Shaping a minibinder against a fibronectin type-III domain

An isoleucine on one strand of the target offers its branched, nonpolar side chain to the binder, with a phenylalanine and a proline in the loop just before it. The target is a fibronectin type-III domain-containing protein from a Verrucomicrobiales bacterium, and the binder is a 66-residue design with three helices. All structures and outcomes here are model predictions, not experimental results.

Target sequence: MASTLATSSCRGVAILGDPFLREHRLAPTPFLIQSKIGIQLKLTWGHVPAATGGYRIYRANSATSQVWTPIQDMSPGTTEWIVTTLESLGGVNAFMIKSRELKTTGAGSYHNLSVGTISNEMSYP

Starting binder sequence: QSSFLSPEERIIRENAKNMVKYLKRESRKKGDKSPEKLLKILYKIVKNMKGAELFYKYFLEFLKEN

Computed backbone of the complex, before any changes:
């Protein structure tokens, strides 16, 4: 990533993040569990009242992966999903979920995401 | 002791800890709920996951601490 002249106000000096956390940080989901219902894969998580934009679900080949692929957005108020967007369940699957909210500022609107909550792993044949 | 937990086991432990907190908070909103009811909810969620026995172990440990 380029730290160029305009953005290079940090050239040679790294300002670490403010030790004071934002007072209104979007809460992450409290848990995420991957389990099997018959022949189907089910994800279950705790409700986040502040997640006015719902949730975003990601998948990886391990719970310790550095690469997570978004696979599904869920509506506000949902706490479970029977997974329907995987063409194959083969191999190890791990999931991550982030709470989502729509933020409106004077500069415009954007979706804010919480830190992710990572599930257990499961292997499928 | 925690240095011997695999990453997967650490994730199970963290999820179990946070689930205890969540279920207790939701139970308080509905009045006095018995531990048996919390265990039934837990069972429904985790019965078919890999590592369910370890999850139960941590859940019960955290439940006793709270």
């Amino acid at each position: 990533m380029a730290s160029t002249l305009a953005t290079s106000s940090c050239r040679g000096v790294a300002i670490l993040g403010d030790p004071f956390l934002r007072e209104h940080r979007l809460a992450p989901t409290p848990f995420l569990i991957q389990s099997k219902i018959g022949i189907q894969l089910k994800l279950t998580w705790g409700h986040v009242p502040a997640a006015t934009g719902g949730y975003r679900i990601y998948r990886a080949n391990s719970a310790t992966s550095q690469v997570w692929t978004p696979i599904q957005d869920m509506s506000p108020g949902t706490t479970e999903w029977i997974v329907t967007t995987l063409e194959s369940l083969g191999g190890v699957n791990a999931f991550m979920i982030k709470s989502r909210e729509l933020k409106t500022t004077g500069a415009g609107s954007y979706h804010n995401l919480s830190v992710g909550t990572i599930s257990n792993e499961m292997s499928y044949p | 002791q925690s240095s011997f937990l695999s990453p997967e086991e650490r994730i199970i432990r963290e999820n179990a800890k946070n689930m205890v907190k969540y279920l207790k908070r939701e139970s308080r909103k509905k009045g006095d709920k018995s531990p048996e009811k919390l265990l039934k909810i837990l069972y429904k969620i985790v019965k078919n996951m890999k590592g369910a026995e370890l999850f139960y172990k941590y859940f019960l440990e955290f439940l006793k601490e709270n």

That isoleucine is the target's Ile33. At the start it meets Asn15 and Met19 from the binder's first helix, Ile45 and Val46 from the second, Met49 from the following loop and Phe55 from the third helix. Every substitution is in the binder, and each variant is built on the best design so far.

Checked in silico, p.Met19Val/p.Val46Ser looks like a large downgrade. Met19 lies against the target's Phe31 and Ile33, and Val46 against Ile33. Shortening one and making the other polar probably leaves this patch poorly covered, and no reliable complex emerges.

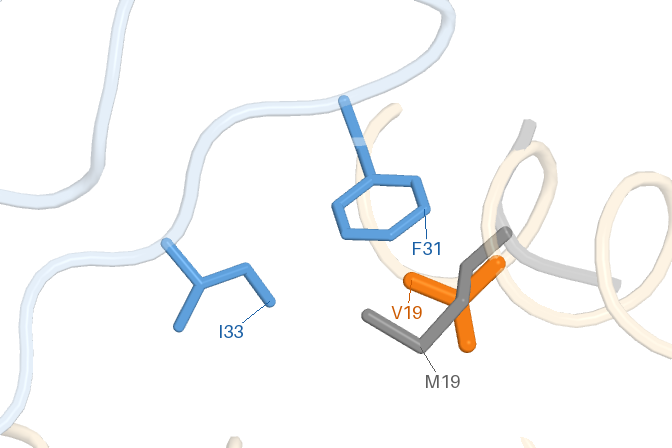
p.Met19Val beside target Phe31 and Ile33, with the old side chain gray, the new one orange and target residues blue. Dashes in these pictures mark polar contacts in a single prediction; only those that persist from model to model count as bonds in the text.

Relative to the best design so far, p.Glu8Ile/p.Ile11Arg/p.Asn15Lys/p.Met19Leu is likely very detrimental to binding. Ile11 rests on the target's Ala63 and Ile118, while Asn15 hydrogen-bonds to the target backbone at Leu32 and Ile118. Long, charged replacements may suit neither place, and the model cannot position the binder with confidence.

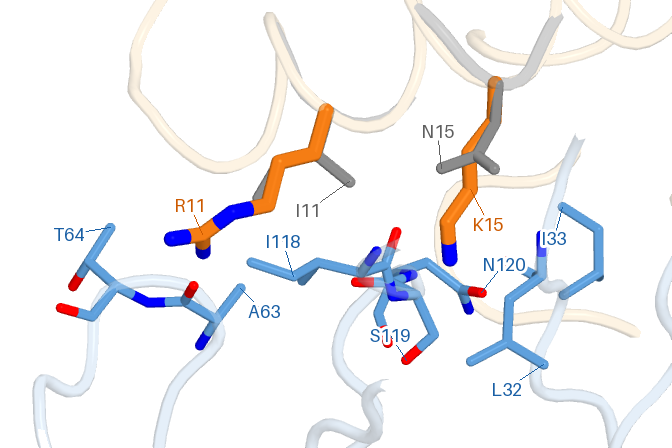
p.Asn15Lys/p.Ile11Arg, laid onto the earlier pose, near target Leu32, Ala63 and Ile118.

For binding to the target, p.Glu8Val/p.Ile11Gln/p.Ile12Tyr/p.Asn15Arg is predicted to be very detrimental. Position 11 again turns polar and position 15 charged, while a ring replaces Ile12, which only grazes the target's Asn120. With no dependable pose, their effects cannot be separated.

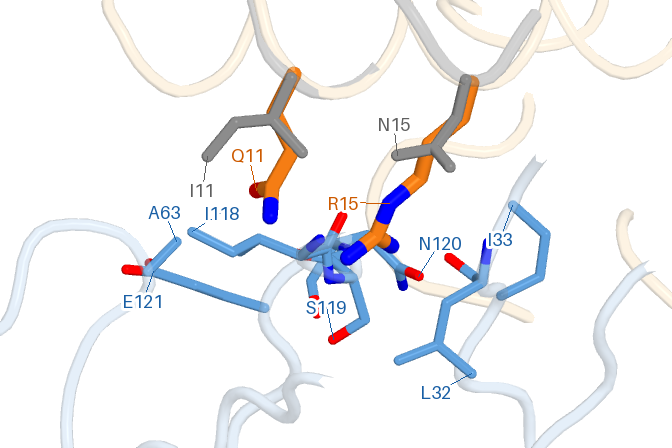
p.Asn15Arg/p.Ile11Gln, laid onto the earlier pose, near target Leu32, Ala63 and Ile118.

In silico, p.Glu8Met/p.Asn15Tyr/p.Met19Trp/p.Tyr22Arg looks like a severe downgrade. Tyr22 covers the target's Pro30, Phe31, Gly46 and His47 and hydrogen-bonds to the His47 backbone. Losing its ring while crowding positions 15 and 19 may explain why no convincing complex forms.

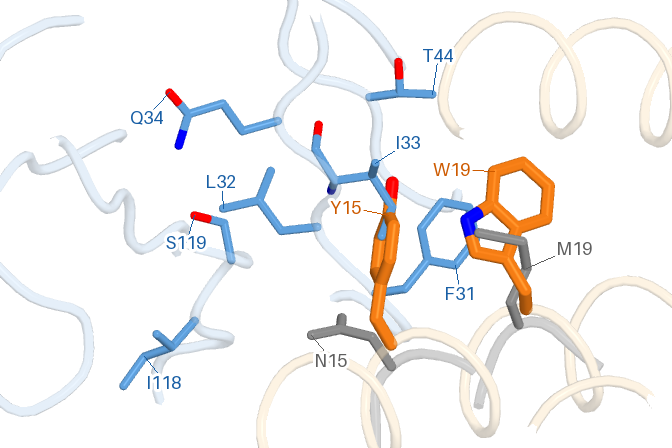
p.Asn15Tyr/p.Met19Trp, laid onto the earlier pose, near target Phe31, Ile33 and Ile118.

The variant p.Glu14Arg/p.Asn48Gly is likely beneficial for binding, and becomes the best design so far. Asn48 touches the target's Lys36 and hydrogen-bonds to its backbone, whereas Gly48 bonds to it backbone to backbone. Glycine's flexibility may let the loop settle closer, and binder Ile45 now also reaches target Phe31. Arg14 brushes the target's Ile118, where Glu14 had no steady contact, so either substitution could contribute.

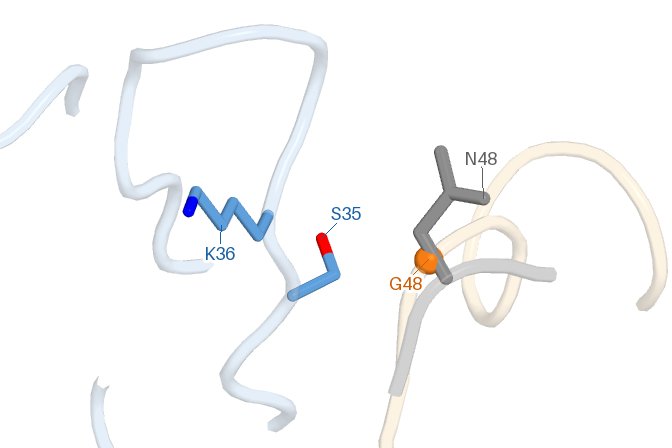
p.Asn48Gly beside target Ser35 and Lys36.

For binding, p.Arg14Met/p.Asn18Trp/p.Tyr22Leu/p.Gly48Gln is predicted to be strongly detrimental, leaving no trustworthy pose. It replaces both newly adopted residues, along with Tyr22 and Asn18, whose amide bonds to the target's Pro30 backbone. Leucine cannot reproduce the tyrosine's hydrogen bond, and tryptophan may be too bulky beside the proline.

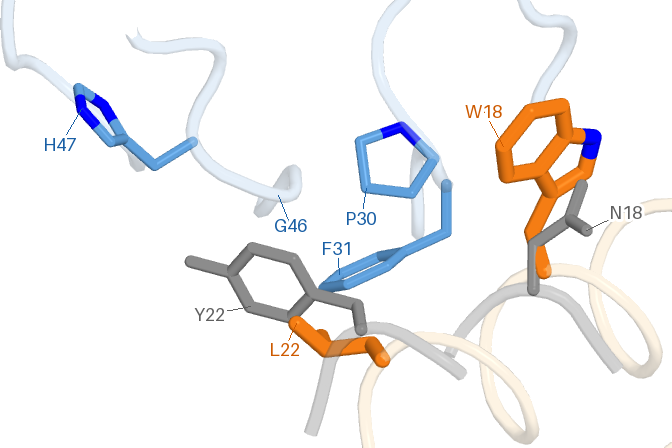
p.Tyr22Leu/p.Asn18Trp near target Pro30, Phe31 and His47.

When modelled, p.Tyr22Trp/p.Ile45Leu looks like a major downgrade. Trp22 keeps the bond to the target's His47 backbone but no longer lies against that residue. Leu45 retains target Thr44 and loses Phe31 and Ile33. Both substitutions are conservative, which suggests that shape matters here as well as chemical class.

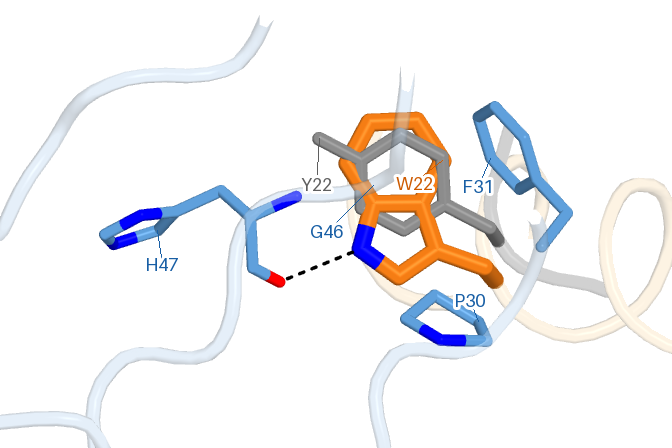
p.Tyr22Trp beside target Pro30, Phe31, Gly46 and His47.

Against the best design so far, p.Asn15Leu/p.Tyr22Leu/p.Val46Ile/p.Phe55Lys is likely very harmful to binding, and the binder's placement becomes uncertain. The leucines cannot make the side-chain hydrogen bonds of Asn15 and Tyr22, and lysine brings a charge to where Phe55 meets the target's nonpolar Ile33.

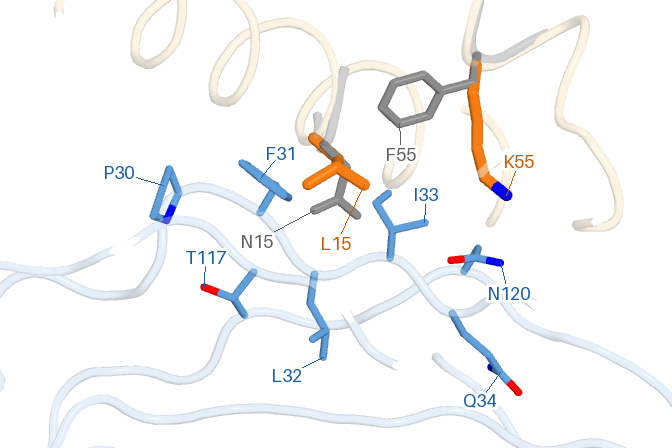
p.Asn15Leu/p.Phe55Lys, laid onto the earlier pose, near target Leu32, Ile33 and Asn120.

For binding, p.Asn18Ser/p.Phe55Trp is predicted to be highly detrimental. Ser18 keeps the hydrogen bond to the target's Pro30 but loses the packing. Trp55 reaches target Asn120 as well as Ile33, yet binder Ile45 leaves Thr44, Met49 leaves Asn120 and Gly48 loses its bond to Lys36. The larger ring may push its neighbours out of place.

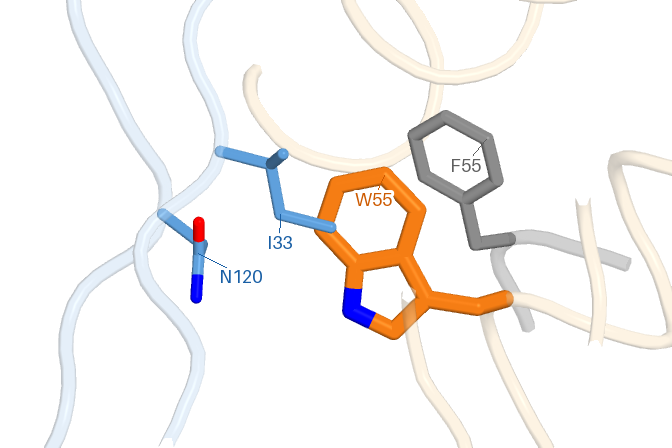
p.Phe55Trp beside target Ile33 and Asn120.

Checked in silico, p.Lys29Glu/p.Lys50Ser looks like a wash and is not kept. Position 29 has no steady target contact with either charge. Ser50 settles against the target's Met122, which Lys50 only skims, without apparent benefit.

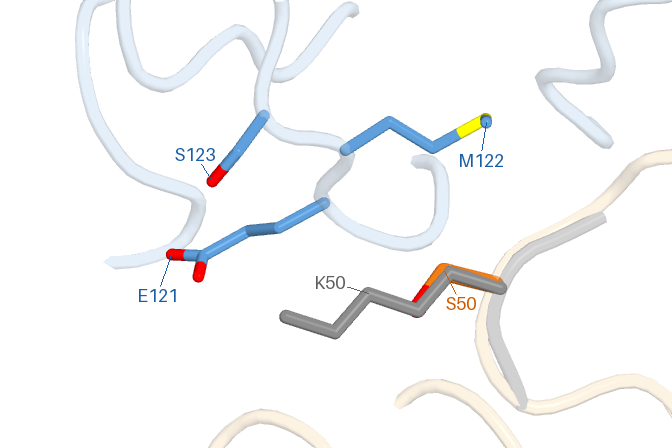
p.Lys50Ser near target Glu121, Met122 and Ser123.

The variant p.Glu8Lys/p.Tyr58Phe is likely neutral for binding and is set aside. Glu8 sits near the like-charged target Glu121, and Lys8 turns that pairing into a salt bridge. However, binder Pro7 loses the target's Thr64, and position 58 stays clear of the target.

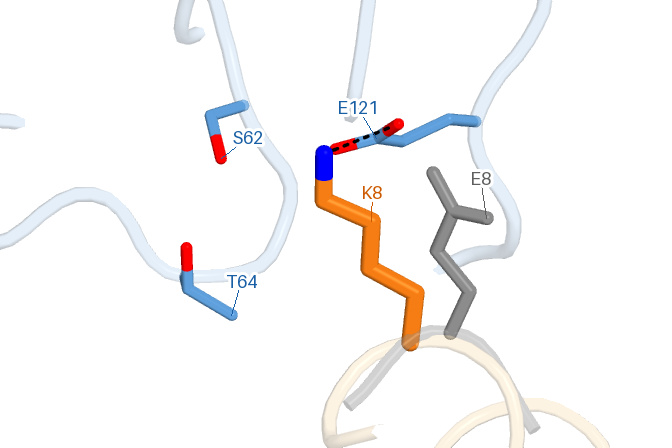
p.Glu8Lys near target Ser62, Thr64 and Glu121.

For binding, p.Glu8Lys/p.Lys64Leu is predicted to be neutral, so it too is left behind. The salt bridge to target Glu121 returns, and binder position 64 makes no steady contact. An ion pair at an interface's edge competes with water, which may explain its lack of effect.

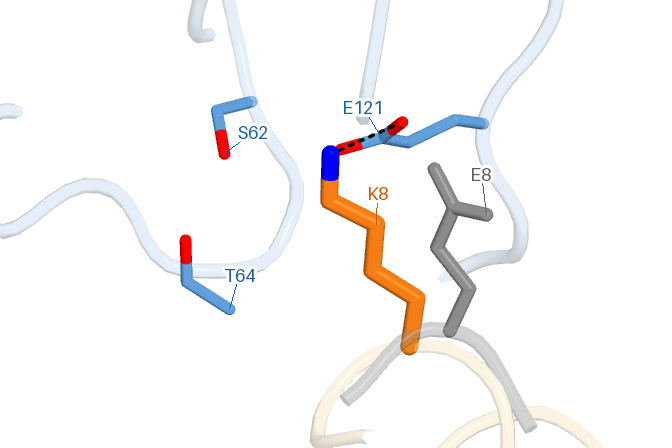
p.Glu8Lys with target Ser62, Thr64 and Glu121.

In silico, p.Glu8Asp/p.Lys47Arg looks like a steep downgrade. Asp8 hydrogen-bonds to the target's Glu121 backbone but remains near its negative charge. Arg47 gives up the light contact Lys47 has with target Ser35, Lys36 and Ile37. These small changes do not explain so large a drop.

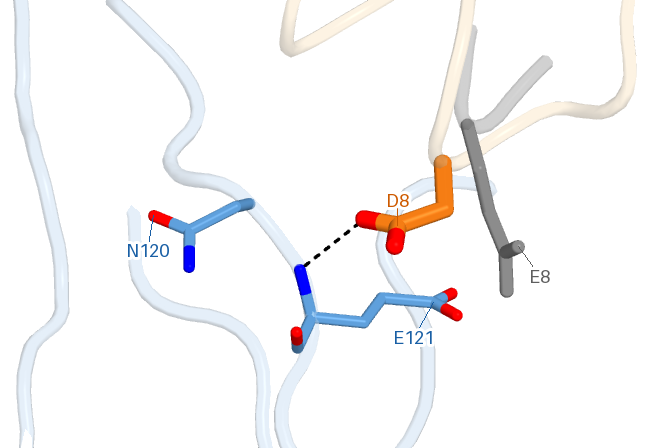
p.Glu8Asp beside target Asn120 and Glu121.

Relative to the best design so far, p.Ile12Leu/p.Tyr22Arg is likely very detrimental, and no reliable pose remains. Since Ile12 hardly reaches the target, the likelier cause is the loss of Tyr22's fit against the target's Pro30, Phe31 and His47.

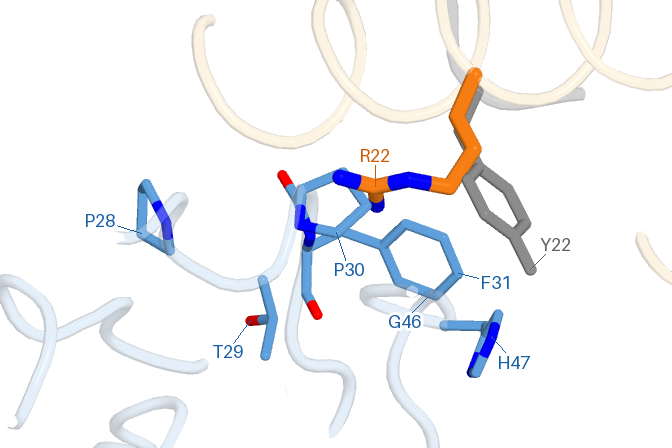
p.Tyr22Arg, laid onto the earlier pose, near target Pro30, Phe31 and His47.

For binding, p.Ser27Ala/p.Leu42Ala/p.Lys50Ser/p.Glu53Arg is predicted to be beneficial, and it becomes the best design so far. Positions 27, 42 and 53 make no steady target contact, and Ser50, like the lysine, only skims target Asn120, Glu121 and Met122. Binder Val46 does sit more firmly on target Ile33. The helices may have adjusted their packing, but no single substitution can be credited.

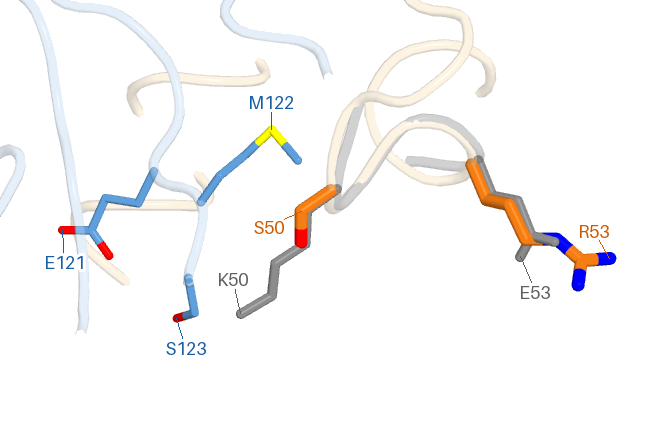
p.Lys50Ser/p.Glu53Arg near target Glu121, Met122 and Ser123.

When modelled, p.Pro7Val/p.Lys47Glu looks like a wash and is not adopted. Val7 takes over the proline's contact with target Thr64. Glu47 rests against target Ile37, which the lysine only grazes, while binder Ile11 loses target Ala63, so gain and loss may cancel.

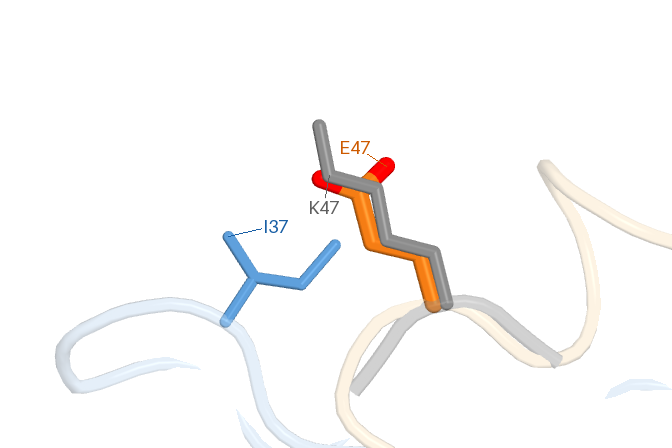
p.Lys47Glu beside target Ile37.

The variant p.Asn15Tyr/p.Met49Leu is likely very detrimental to binding. Tyr15 touches the target's Phe31 and Ser119 and still bonds to the Ile118 backbone, but loses Ile33 and the bond to Leu32. Leu49 only brushes target Ile33 and Asn120, where methionine fits closely. Binder Lys47 gains a backbone bond to target Ser35, but Pro7 and Glu8 lose their contacts, suggesting that the first helix shifts.

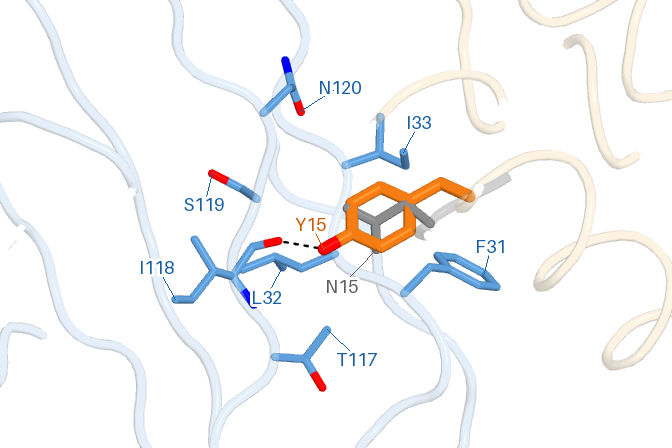
p.Asn15Tyr near target Phe31, Leu32, Ile118 and Ser119.

For binding, p.Asn15Tyr/p.Phe55Val is predicted to be severely detrimental, with no credible complex. Both original residues touch the target's Ile33. Tyrosine is probably too large for the asparagine's place, and valine too short to reach as phenylalanine does.

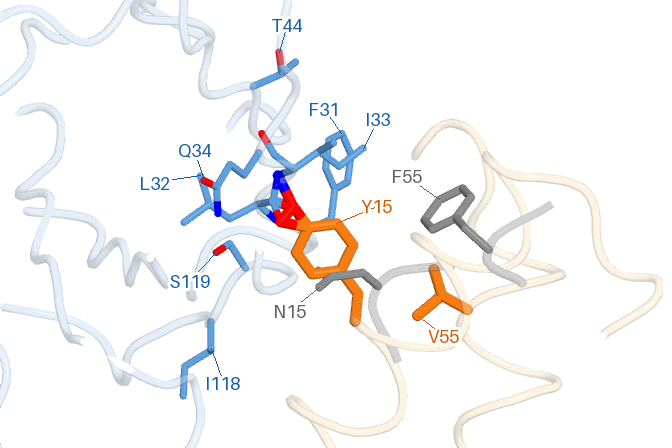
p.Asn15Tyr/p.Phe55Val, laid onto the earlier pose, near target Phe31, Ile33 and Ile118.

Checked in silico, p.Asn15Ala/p.Met19Leu looks like a large downgrade. Ala15 loses the hydrogen bonds to the target backbone and scarcely reaches Phe31. Leu19 keeps target Phe31 but loses Ile33, as does binder Met49, and Glu8 no longer rests on target Glu121. Making room at position 15 evidently does not suffice, at least alongside Leu19.

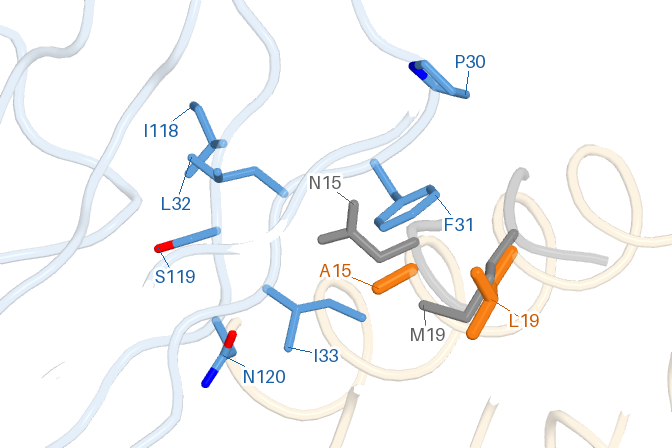
p.Asn15Ala/p.Met19Leu near target Phe31, Leu32, Ile33 and Ile118.

The best design overall carries p.Glu14Arg/p.Ser27Ala/p.Leu42Ala/p.Asn48Gly/p.Lys50Ser/p.Glu53Arg. It is predicted to bind far better than the starting design, with a confidently modelled interface.

Final binder sequence: QSSFLSPEERIIRRNAKNMVKYLKREARKKGDKSPEKLLKIAYKIVKGMSGARLFYKYFLEFLKEN

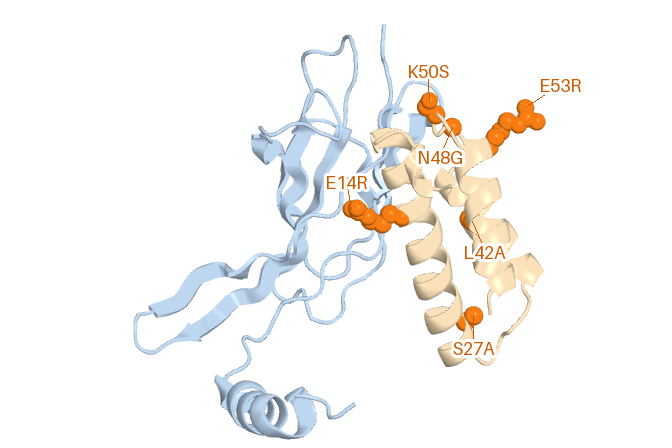
The final complex, with the target pale blue, the binder pale orange and side chains that differ from the start shown as orange spheres.

The predictions favor a binder that encloses the target's Ile33 and Phe31 with closely fitted nonpolar side chains: flexible methionines at 19 and 49, branched Ile45 and Val46, and the ring of Phe55. Binder Ile11 supplies similar cover for the target's Ala63 and Ile118. They also favor hydrogen bonds to the target backbone, from the compact amide of Asn15 to Leu32 and Ile118, from Asn18 to Pro30, from aromatic Tyr22 to His47, and from the backbone of Gly48 to Lys36.

The models argue against adding charge or bulk to this core, or shortening its side chains. Every variant that replaces binder Asn15, Met19, Tyr22 or Phe55 is predicted to bind far worse, although each carries other substitutions too. A salt bridge to the target's Glu121 brings no predicted gain. The favored changes lie at the rim or away from the target, and leave the core side chains intact.